Mutations in a nanobody against a nucleotidyl transferase domain protein

The site on this target, a polymerase nucleotidyl transferase domain-containing protein, posed a mixed chemical problem. Its helices and strands placed nonpolar side chains close to arginines and acidic groups, so a binder had to cover the former without stranding the charges. All structures and effects on binding below are a model's predictions, presumably reasonable guesses but never measured.

Target: MQSCSAFGVDADGLITLPAEPPLQPEYLGVLDGLCASLHAPASPPLHSLYLYGSVARGTARPGVSDLDLCLILQHPATPQQLRHLEQLRQALQARHPRVSKIDFDIGHLAQVLAAENLDSWGYWLKHHCRCLSGEDLRRRFAPFRPSREIALAVNGDFQRVLDDYAERIEGERQPAQILRLQREASRKLIRATHLLRAEQEPSWPHSLDEHVRLFVQRYPDMAVPIAEFRQTAEAGAAASAGFSRRLRQMVQWMAAEHIRPRARN

Starting nanobody: QVQLQESGGGLVQAGGSLRLSCAASGSLSSFLVLGWYRQAPGKQRELVAVILDGETDYADSVKGRFTISRDNAKNTVYLQMDSLRPEDTAVYYCNARRGLKLSDGYWGQGTQVTVSS

The predicted pose of the binder on its target:
Amino acid sequence: MQSCSAFGVDADGLITLPAEPPLQPEYLGVLDGLCASLHAPASPPLHSLYLYGSVARGTARPGVSDLDLCLILQHPATPQQLRHLEQLRQALQARHPRVSKIDFDIGHLAQVLAAENLDSWGYWLKHHCRCLSGEDLRRRFAPFRPSREIALAVNGDFQRVLDDYAERIEGERQPAQILRLQREASRKLIRATHLLRAEQEPSWPHSLDEHVRLFVQRYPDMAVPIAEFRQTAEAGAAASAGFSRRLRQMVQWMAAEHIRPRARN
Amino acid sequence: QVQLQESGGGLVQAGGSLRLSCAASGSLSSFLVLGWYRQAPGKQRELVAVILDGETDYADSVKGRFTISRDNAKNTVYLQMDSLRPEDTAVYYCNARRGLKLSDGYWGQGTQVTVSS
Repeated sequence: MQSCSAFGVDADGLITLPAEPPLQPEYLGVLDGLCASLHAPASPPLHSLYLYGSVARGTARPGVSDLDLCLILQHPATPQQLRHLEQLRQALQARHPRVSKIDFDIGHLAQVLAAENLDSWGYWLKHHCRCLSGEDLRRRFAPFRPSREIALAVNGDFQRVLDDYAERIEGERQPAQILRLQREASRKLIRATHLLRAEQEPSWPHSLDEHVRLFVQRYPDMAVPIAEFRQTAEAGAAASAGFSRRLRQMVQWMAAEHIRPRARN
Repeated sequence: QVQLQESGGGLVQAGGSLRLSCAASGSLSSFLVLGWYRQAPGKQRELVAVILDGETDYADSVKGRFTISRDNAKNTVYLQMDSLRPEDTAVYYCNARRGLKLSDGYWGQGTQVTVSS
């Protein structure tokens, strides 16, 4: 019986919530320091703090993985507050070499709760984040169902972002940074293929392999190109020759395919 | 895709002035954050001036001496640096971002500023 072949959704067709495994001990110190600093009086008033990415999933690799945070402020950031948060980010990053970088994704309460941001901020907080402090806004969002609207809200920026990656890679001279940029671009590209989902597709991909599987099911002629990016997305992958050219070609194809009218399956 | 190119650096005596320019190959109006960073030898990059949605802020070390501005018609960001000190010696980098996440920013190649005593 193929009813259990749909993935990433529960029995009612609702997108599954992420697991919250115990945090790896290697990250408790940086998380404690970060929480203390973000709640200090000098810091902007914080509504809630969230962790996402490999550290949130318990799959981070010390010295390799980023520390990814969503900071939800009480009010829109001022330039003084942005400069403060940047100084804090750099100071914490310098003290904690087991993270390769710290990333702050900054929003504010009214923005996150706005109806026009439901499929972006609401979906992201509910399905990719775990709350570290403050009031957990994920409880305020209704369950999400698979939709092209969510895929667009999360990945509709793909052309701009990936074109930027191509330029950064072409201009970078340090081999280690080239590898990092190629890996990041490959991961973004693979996730962005979700924009090309069939309208009625019941599955919701969570992993890179699930993204590739869903994409190849719909576009079998793209199996070889996407597999090359999937290989480059692995930590430890060798630098990929001709990467920027292949990336730009794939982005152009995705952009054209994205706007093409679709028939029902 | 936007390229940023800094210019206007050079050698100047302490107490002097320089104006740095950052020309963008695309529209600056699409960016939420514009900034100037500097990096002295052996130190981390420091954010010294920022525009966020039309409002500005400065590092304490440069307040009252440096002024960041933008000209959207020319797609250019400026840093006016007055009353320069030897400790202002650094490579200066322009940065532009569409959001508040630093890793999404565009960077220029940098321009050297050297302030002699």

Residues were numbered sequentially along each chain, without an antibody numbering scheme. Each variant was compared with the parent sequence, the best design up to that point. Mutated residues always belong to the nanobody.

1. The first variant had aspartate in place of Tyr58, whose backbone hydrogen-bonded to target Arg83, and isoleucine in place of Leu100, which lay against target Leu82 and Ile106. The calculation strongly disfavored it, and no reliable complex emerged. Isoleucine branches nearer the backbone and may have fitted this nonpolar patch poorly, although Asp58 could also have contributed.

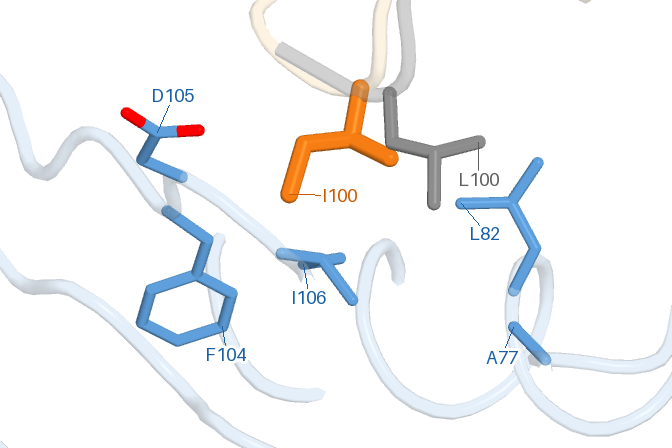
Isoleucine (orange) in place of Leu100 (gray), overlaid on the parent pose near target Leu82 and Ile106 (blue). Throughout, dashed lines are the polar contacts of just the one model drawn; the text counts only contacts that most of the models share.

2. Tyrosine was put in place of Leu100, and isoleucine in place of Leu102, a CDR3 residue that grazed target Glu86 and Arg89. This variant scored far below the parent sequence. Its placement was uncertain, but a bulky ring or an altered branch might have kept the loop from seating.

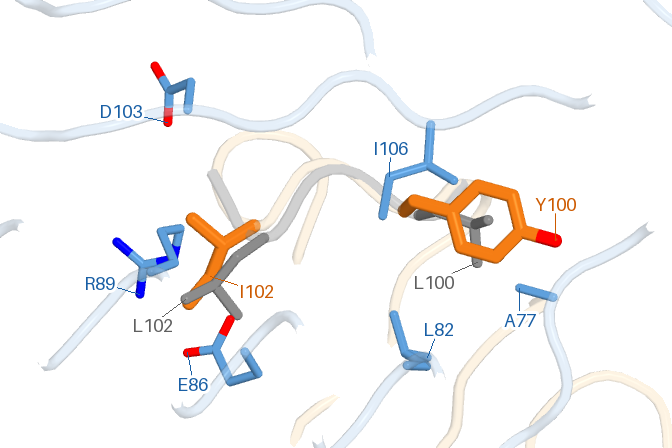
Tyr100 and Ile102 overlaid on the parent pose near target Leu82, Glu86, Arg89 and Ile106.

3. Alanine took the place of Val50, which brushed target Pro79 and Leu82, and serine that of Gly105, which had no lasting contact. The pair was predicted to impair binding severely, and the model could not settle on a complex. The sparse original contacts did not explain so large an effect.

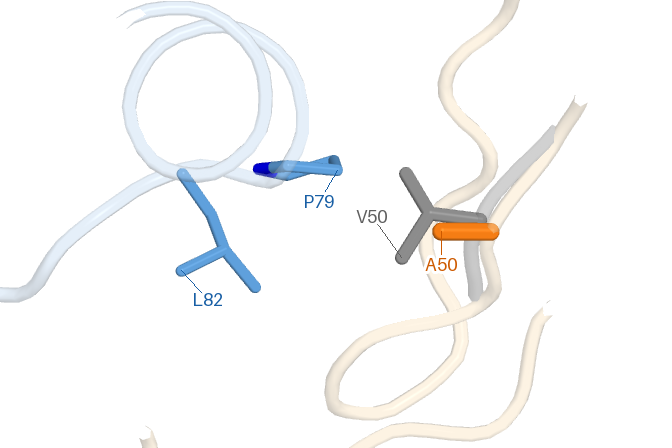
Alanine in place of Val50, overlaid on the parent pose near target Pro79 and Leu82.

4. Glutamine was introduced in place of both Asp57 and Ala59. Asp57 had rested against target Pro79 and Gln80 and formed a salt bridge with target Arg83, which Ala59 only skimmed. The variant was predicted to be very harmful and had no dependable binding geometry. Losing the charge that paired with the arginine was a plausible cause, as was added bulk at 59.

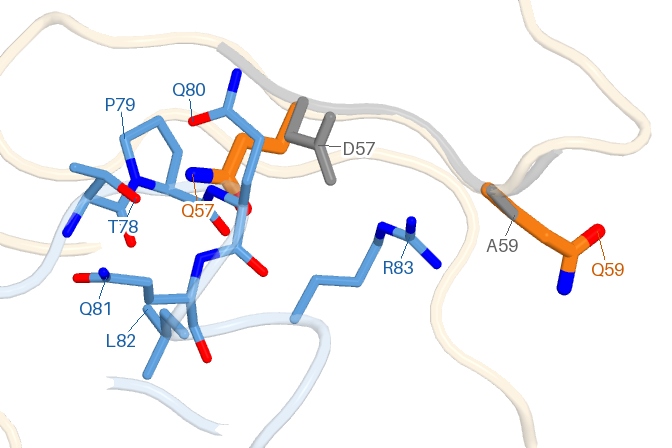
Gln57 and Gln59 overlaid on the parent pose near target Pro79, Gln80 and Arg83.

5. This variant carried methionine in place of Leu102, near target Glu86 and Arg89, and alanine in place of Ser103, lightly touching target Lys101 and Asp103. It scored below the parent sequence. Met102 made only faint contact with target Phe104, and the backbone of Ala103 hydrogen-bonded to target Arg160. The change of partners suggested a less suitable loop position.

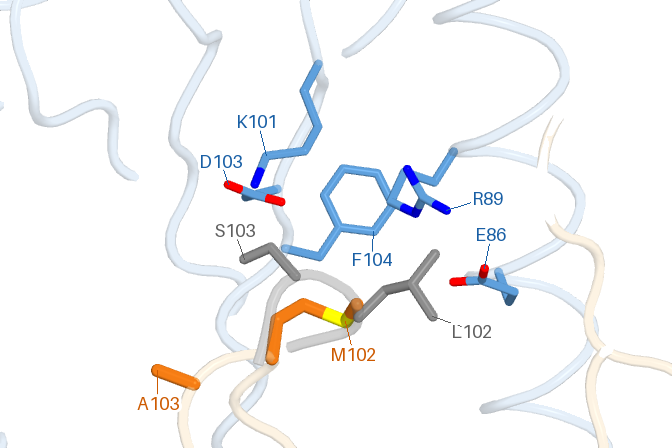
Met102 and Ala103 near target Glu86, Arg89, Asp103 and Phe104.

6. Isoleucine stood in place of Leu28, which had no steady contact, and methionine in place of Arg97, which grazed target Leu82. The calculation favored this variant, and it became the parent sequence. Neither new residue held a contact, but nanobody Leu102 now lay against target Leu85 and Ile106, and nanobody Ser103 against target Arg89. The benefit was probably indirect, perhaps from removing a charge beside the nonpolar patch.

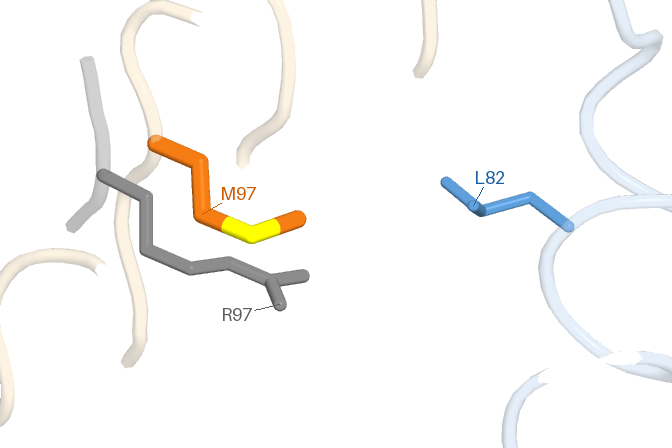
Methionine in place of Arg97 near target Leu82.

7. Asparagine in place of Asp53 was combined with leucine in place of Met97; neither original residue engaged the target. The mutations were predicted to be harmless but offered no gain, so the parent sequence was kept. The new side chains also stayed clear of the target, and the loss of two contacts by nanobody Lys101 and Ser103 apparently mattered little.

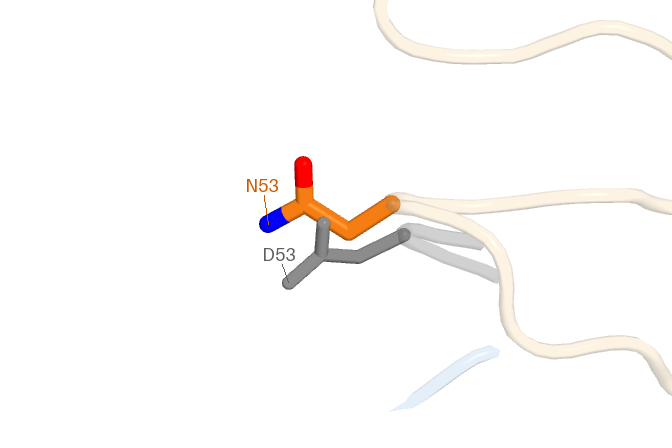
Asparagine in place of Asp53, with no target residue close enough to be drawn.

8. Threonine was placed at Leu52, which covered target Ala77, Thr78, Pro79 and Leu82, and leucine at Glu55, which also met that proline. The variant scored far below the parent sequence and could not be positioned reliably. A shorter, more polar side chain at 52 would probably have left this surface poorly covered, though Leu55 was not tested alone.

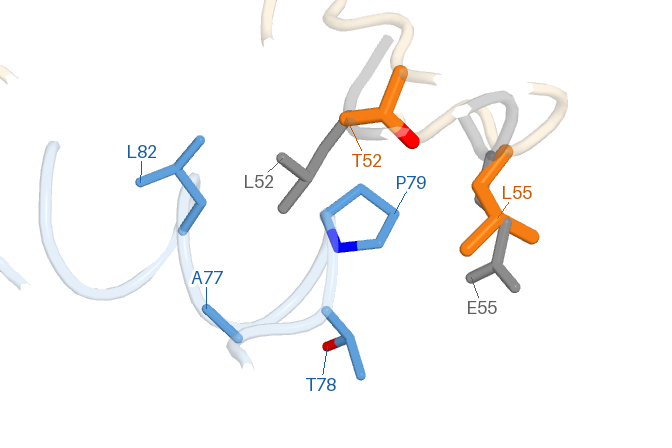
Thr52 and Leu55 overlaid on the parent pose near target Ala77, Thr78, Pro79 and Leu82.

9. Tyrosine went in place of both Ala59, at the fringe of target Arg83, and Leu102. That leucine now nestled among target Leu82, Leu85, Glu86, Phe104 and Ile106, with a backbone hydrogen bond to the phenylalanine. The calculation heavily disfavored the pair and produced no trustworthy complex. Either ring may have been too large, particularly in the enclosed space at 102.

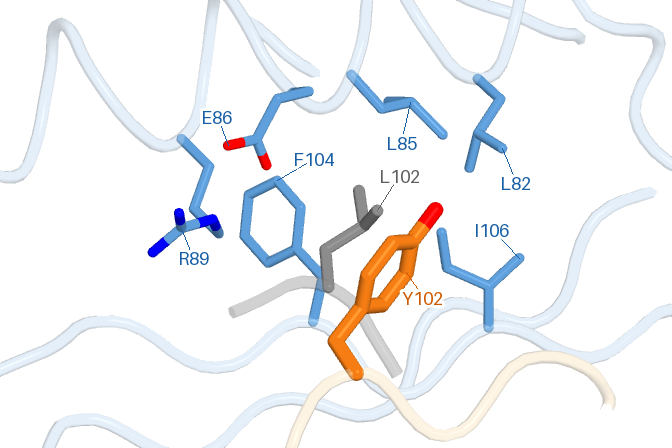
Tyrosine in place of Leu102, overlaid on the parent pose near target Leu82, Leu85, Phe104 and Ile106.

10. Tyrosine in place of Ala59, beside target Arg83, was next paired with isoleucine in place of Leu52, which covered the target from Ala77 to Pro79 and at Leu82. Binding was predicted to be greatly impaired, and the orientation was again unresolved. Tyr59 was shared with the preceding variant and was therefore suspect, but the shape of leucine at 52 may also have mattered.

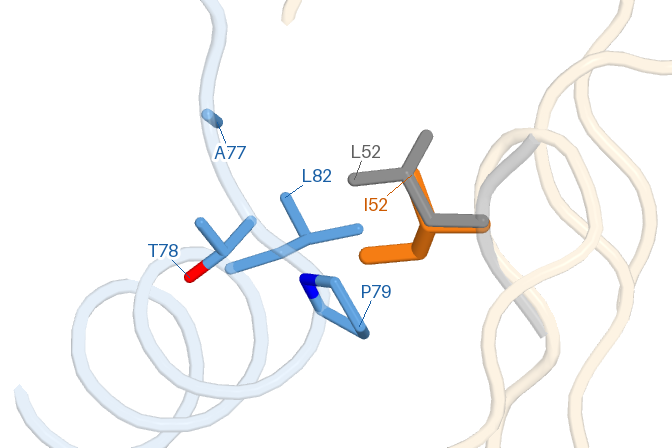
Isoleucine in place of Leu52, overlaid on the parent pose near target Ala77, Pro79 and Leu82.

11. The next variant had alanine in place of Val33, which contacted target Leu82, and isoleucine in place of Leu102, in its largely nonpolar pocket. It was predicted to be very harmful. The nanobody shifted, Ala33 scarcely reached target Leu82, and Ile102 retained only target Glu86. Nanobody Leu100 also left target Leu82, and nanobody Tyr37 lost its hydrogen bond to target Glu86. New peripheral contacts apparently could not compensate for the loosened center.

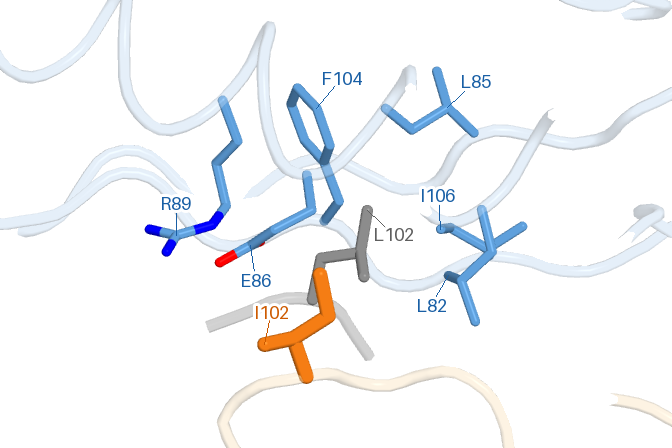
Isoleucine in place of Leu102 near target Leu82, Leu85, Glu86 and Phe104.

12. Aspartate was put in place of Ala59, next to target Arg83, and leucine in place of Lys101, which lay along target Asp103 and Asp105. The result scored far below the parent sequence. Asp59 formed a salt bridge with the arginine and Leu101 met target Asp105 and Trp121, but the nanobody moved, separating its Tyr37 from target Glu86 and its Leu102 from target Leu82. Leucine probably suited the acidic strand less well than lysine did.

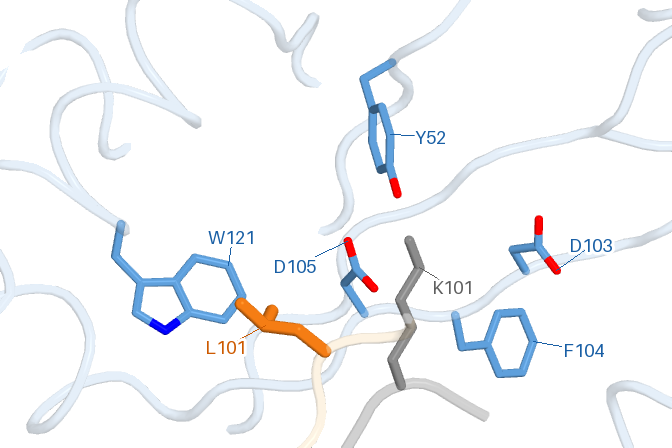
Leucine in place of Lys101 near target Asp103, Asp105 and Trp121.

13. Glutamate in place of Tyr58, whose backbone bonded to target Arg83, was accompanied by serine in place of Leu102, the occupant of the pocket by target Phe104. The pair was predicted to improve binding and was carried forward. Glu58 made only slight contact with the arginine. Ser102 kept the backbone bond to target Phe104, added hydrogen bonds to that residue's backbone and to target Asp103, and touched target Arg89. These bonds may have offset the lost nonpolar contact, or the added negative charge may have suited the nearby arginine.

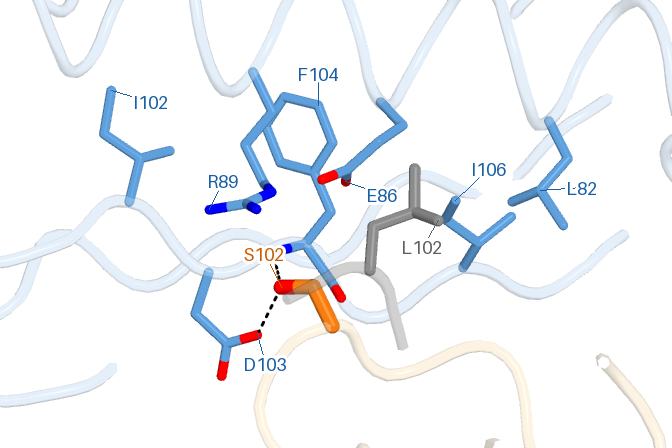
Serine in place of Leu102 near target Arg89, Asp103 and Phe104.

14. Leucine returned in place of Ser102, which had bonded to target Asp103 and Phe104. Tyrosine went in place of Leu100, which had contacted target Leu82 and Ile106 and paired with the latter's backbone. This variant was strongly disfavored by the calculation. Tyr100 still touched target Ile106 but lost the other interactions, and Leu102 found no steady partner. Because leucine had fitted at 102 earlier, the ring at 100 was the likelier cause.

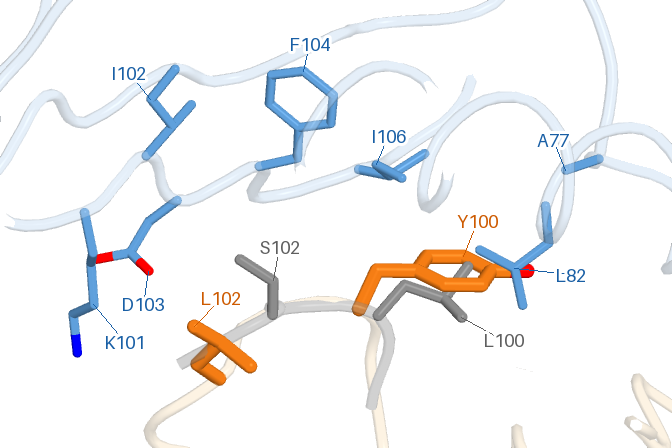
Tyr100 and Leu102 near target Leu82, Phe104 and Ile106.

15. Leucine in place of the hydrogen-bonding Ser102 was combined with aspartate in place of Tyr106, which had rested on target Asp164. The variant scored above the parent sequence and was retained. Leu102 refilled its pocket with the backbone bond intact, and Asp106 formed salt bridges with target Arg168 and Arg180. Nanobody Asp104 also gained a salt bridge to target Arg89, and nanobody Val50 and Asp57 closed against target Arg83. Nonpolar fit and charge pairing probably both contributed, although their effects were not separated.

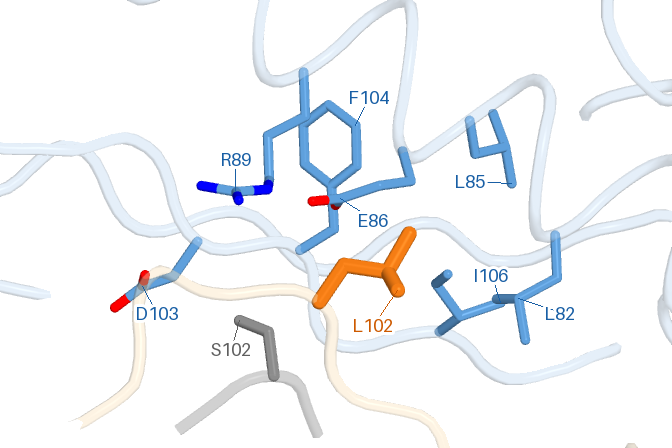
Leucine in place of Ser102 near target Leu82, Leu85, Phe104 and Ile106.

This last variant was the best overall. It differed from the start by Ile28, Glu58, Met97 and Asp106, scored far above it, and had a confidently predicted interface.

Final nanobody: QVQLQESGGGLVQAGGSLRLSCAASGSISSFLVLGWYRQAPGKQRELVAVILDGETDEADSVKGRFTISRDNAKNTVYLQMDSLRPEDTAVYYCNAMRGLKLSDGDWGQGTQVTVSS

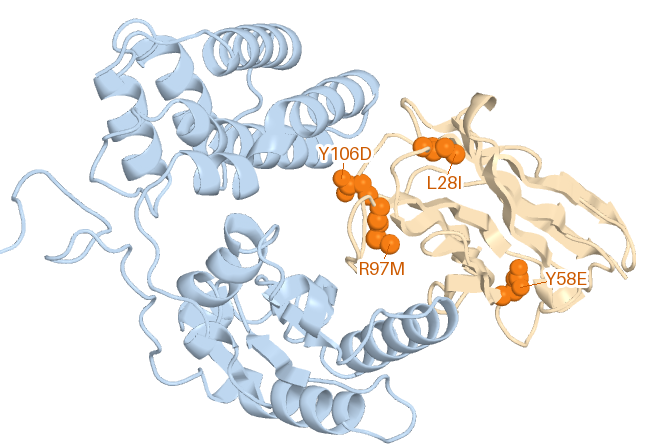
The final complex, with the target pale blue, the nanobody pale orange and the side chains that differ from the start as orange spheres.

The predictions favored a close nonpolar fit around target Pro79, Leu82, Leu85 and Ile106, supplied by nanobody Val33, Val50, Leu52, Leu100 and Leu102. Backbone hydrogen bonds from positions 100 and 102 tied CDR3 to the target strand, and serine was a workable polar alternative at 102. Around this center, the favored design matched charges: nanobody Asp57 with target Arg83, nanobody Asp104 with target Arg89, nanobody Asp106 with target Arg168 and Arg180, and nanobody Lys101 beside the target's aspartates. Nanobody Tyr37 added a hydrogen bond to target Glu86.

The calculation disfavored variants with tyrosine or isoleucine at 100 or 102, isoleucine or threonine at 52, alanine at 33 or 50, larger residues at 59, or no charge at 57 or 101. Because mutations were always tested in pairs, these cautions about single positions remain inferences.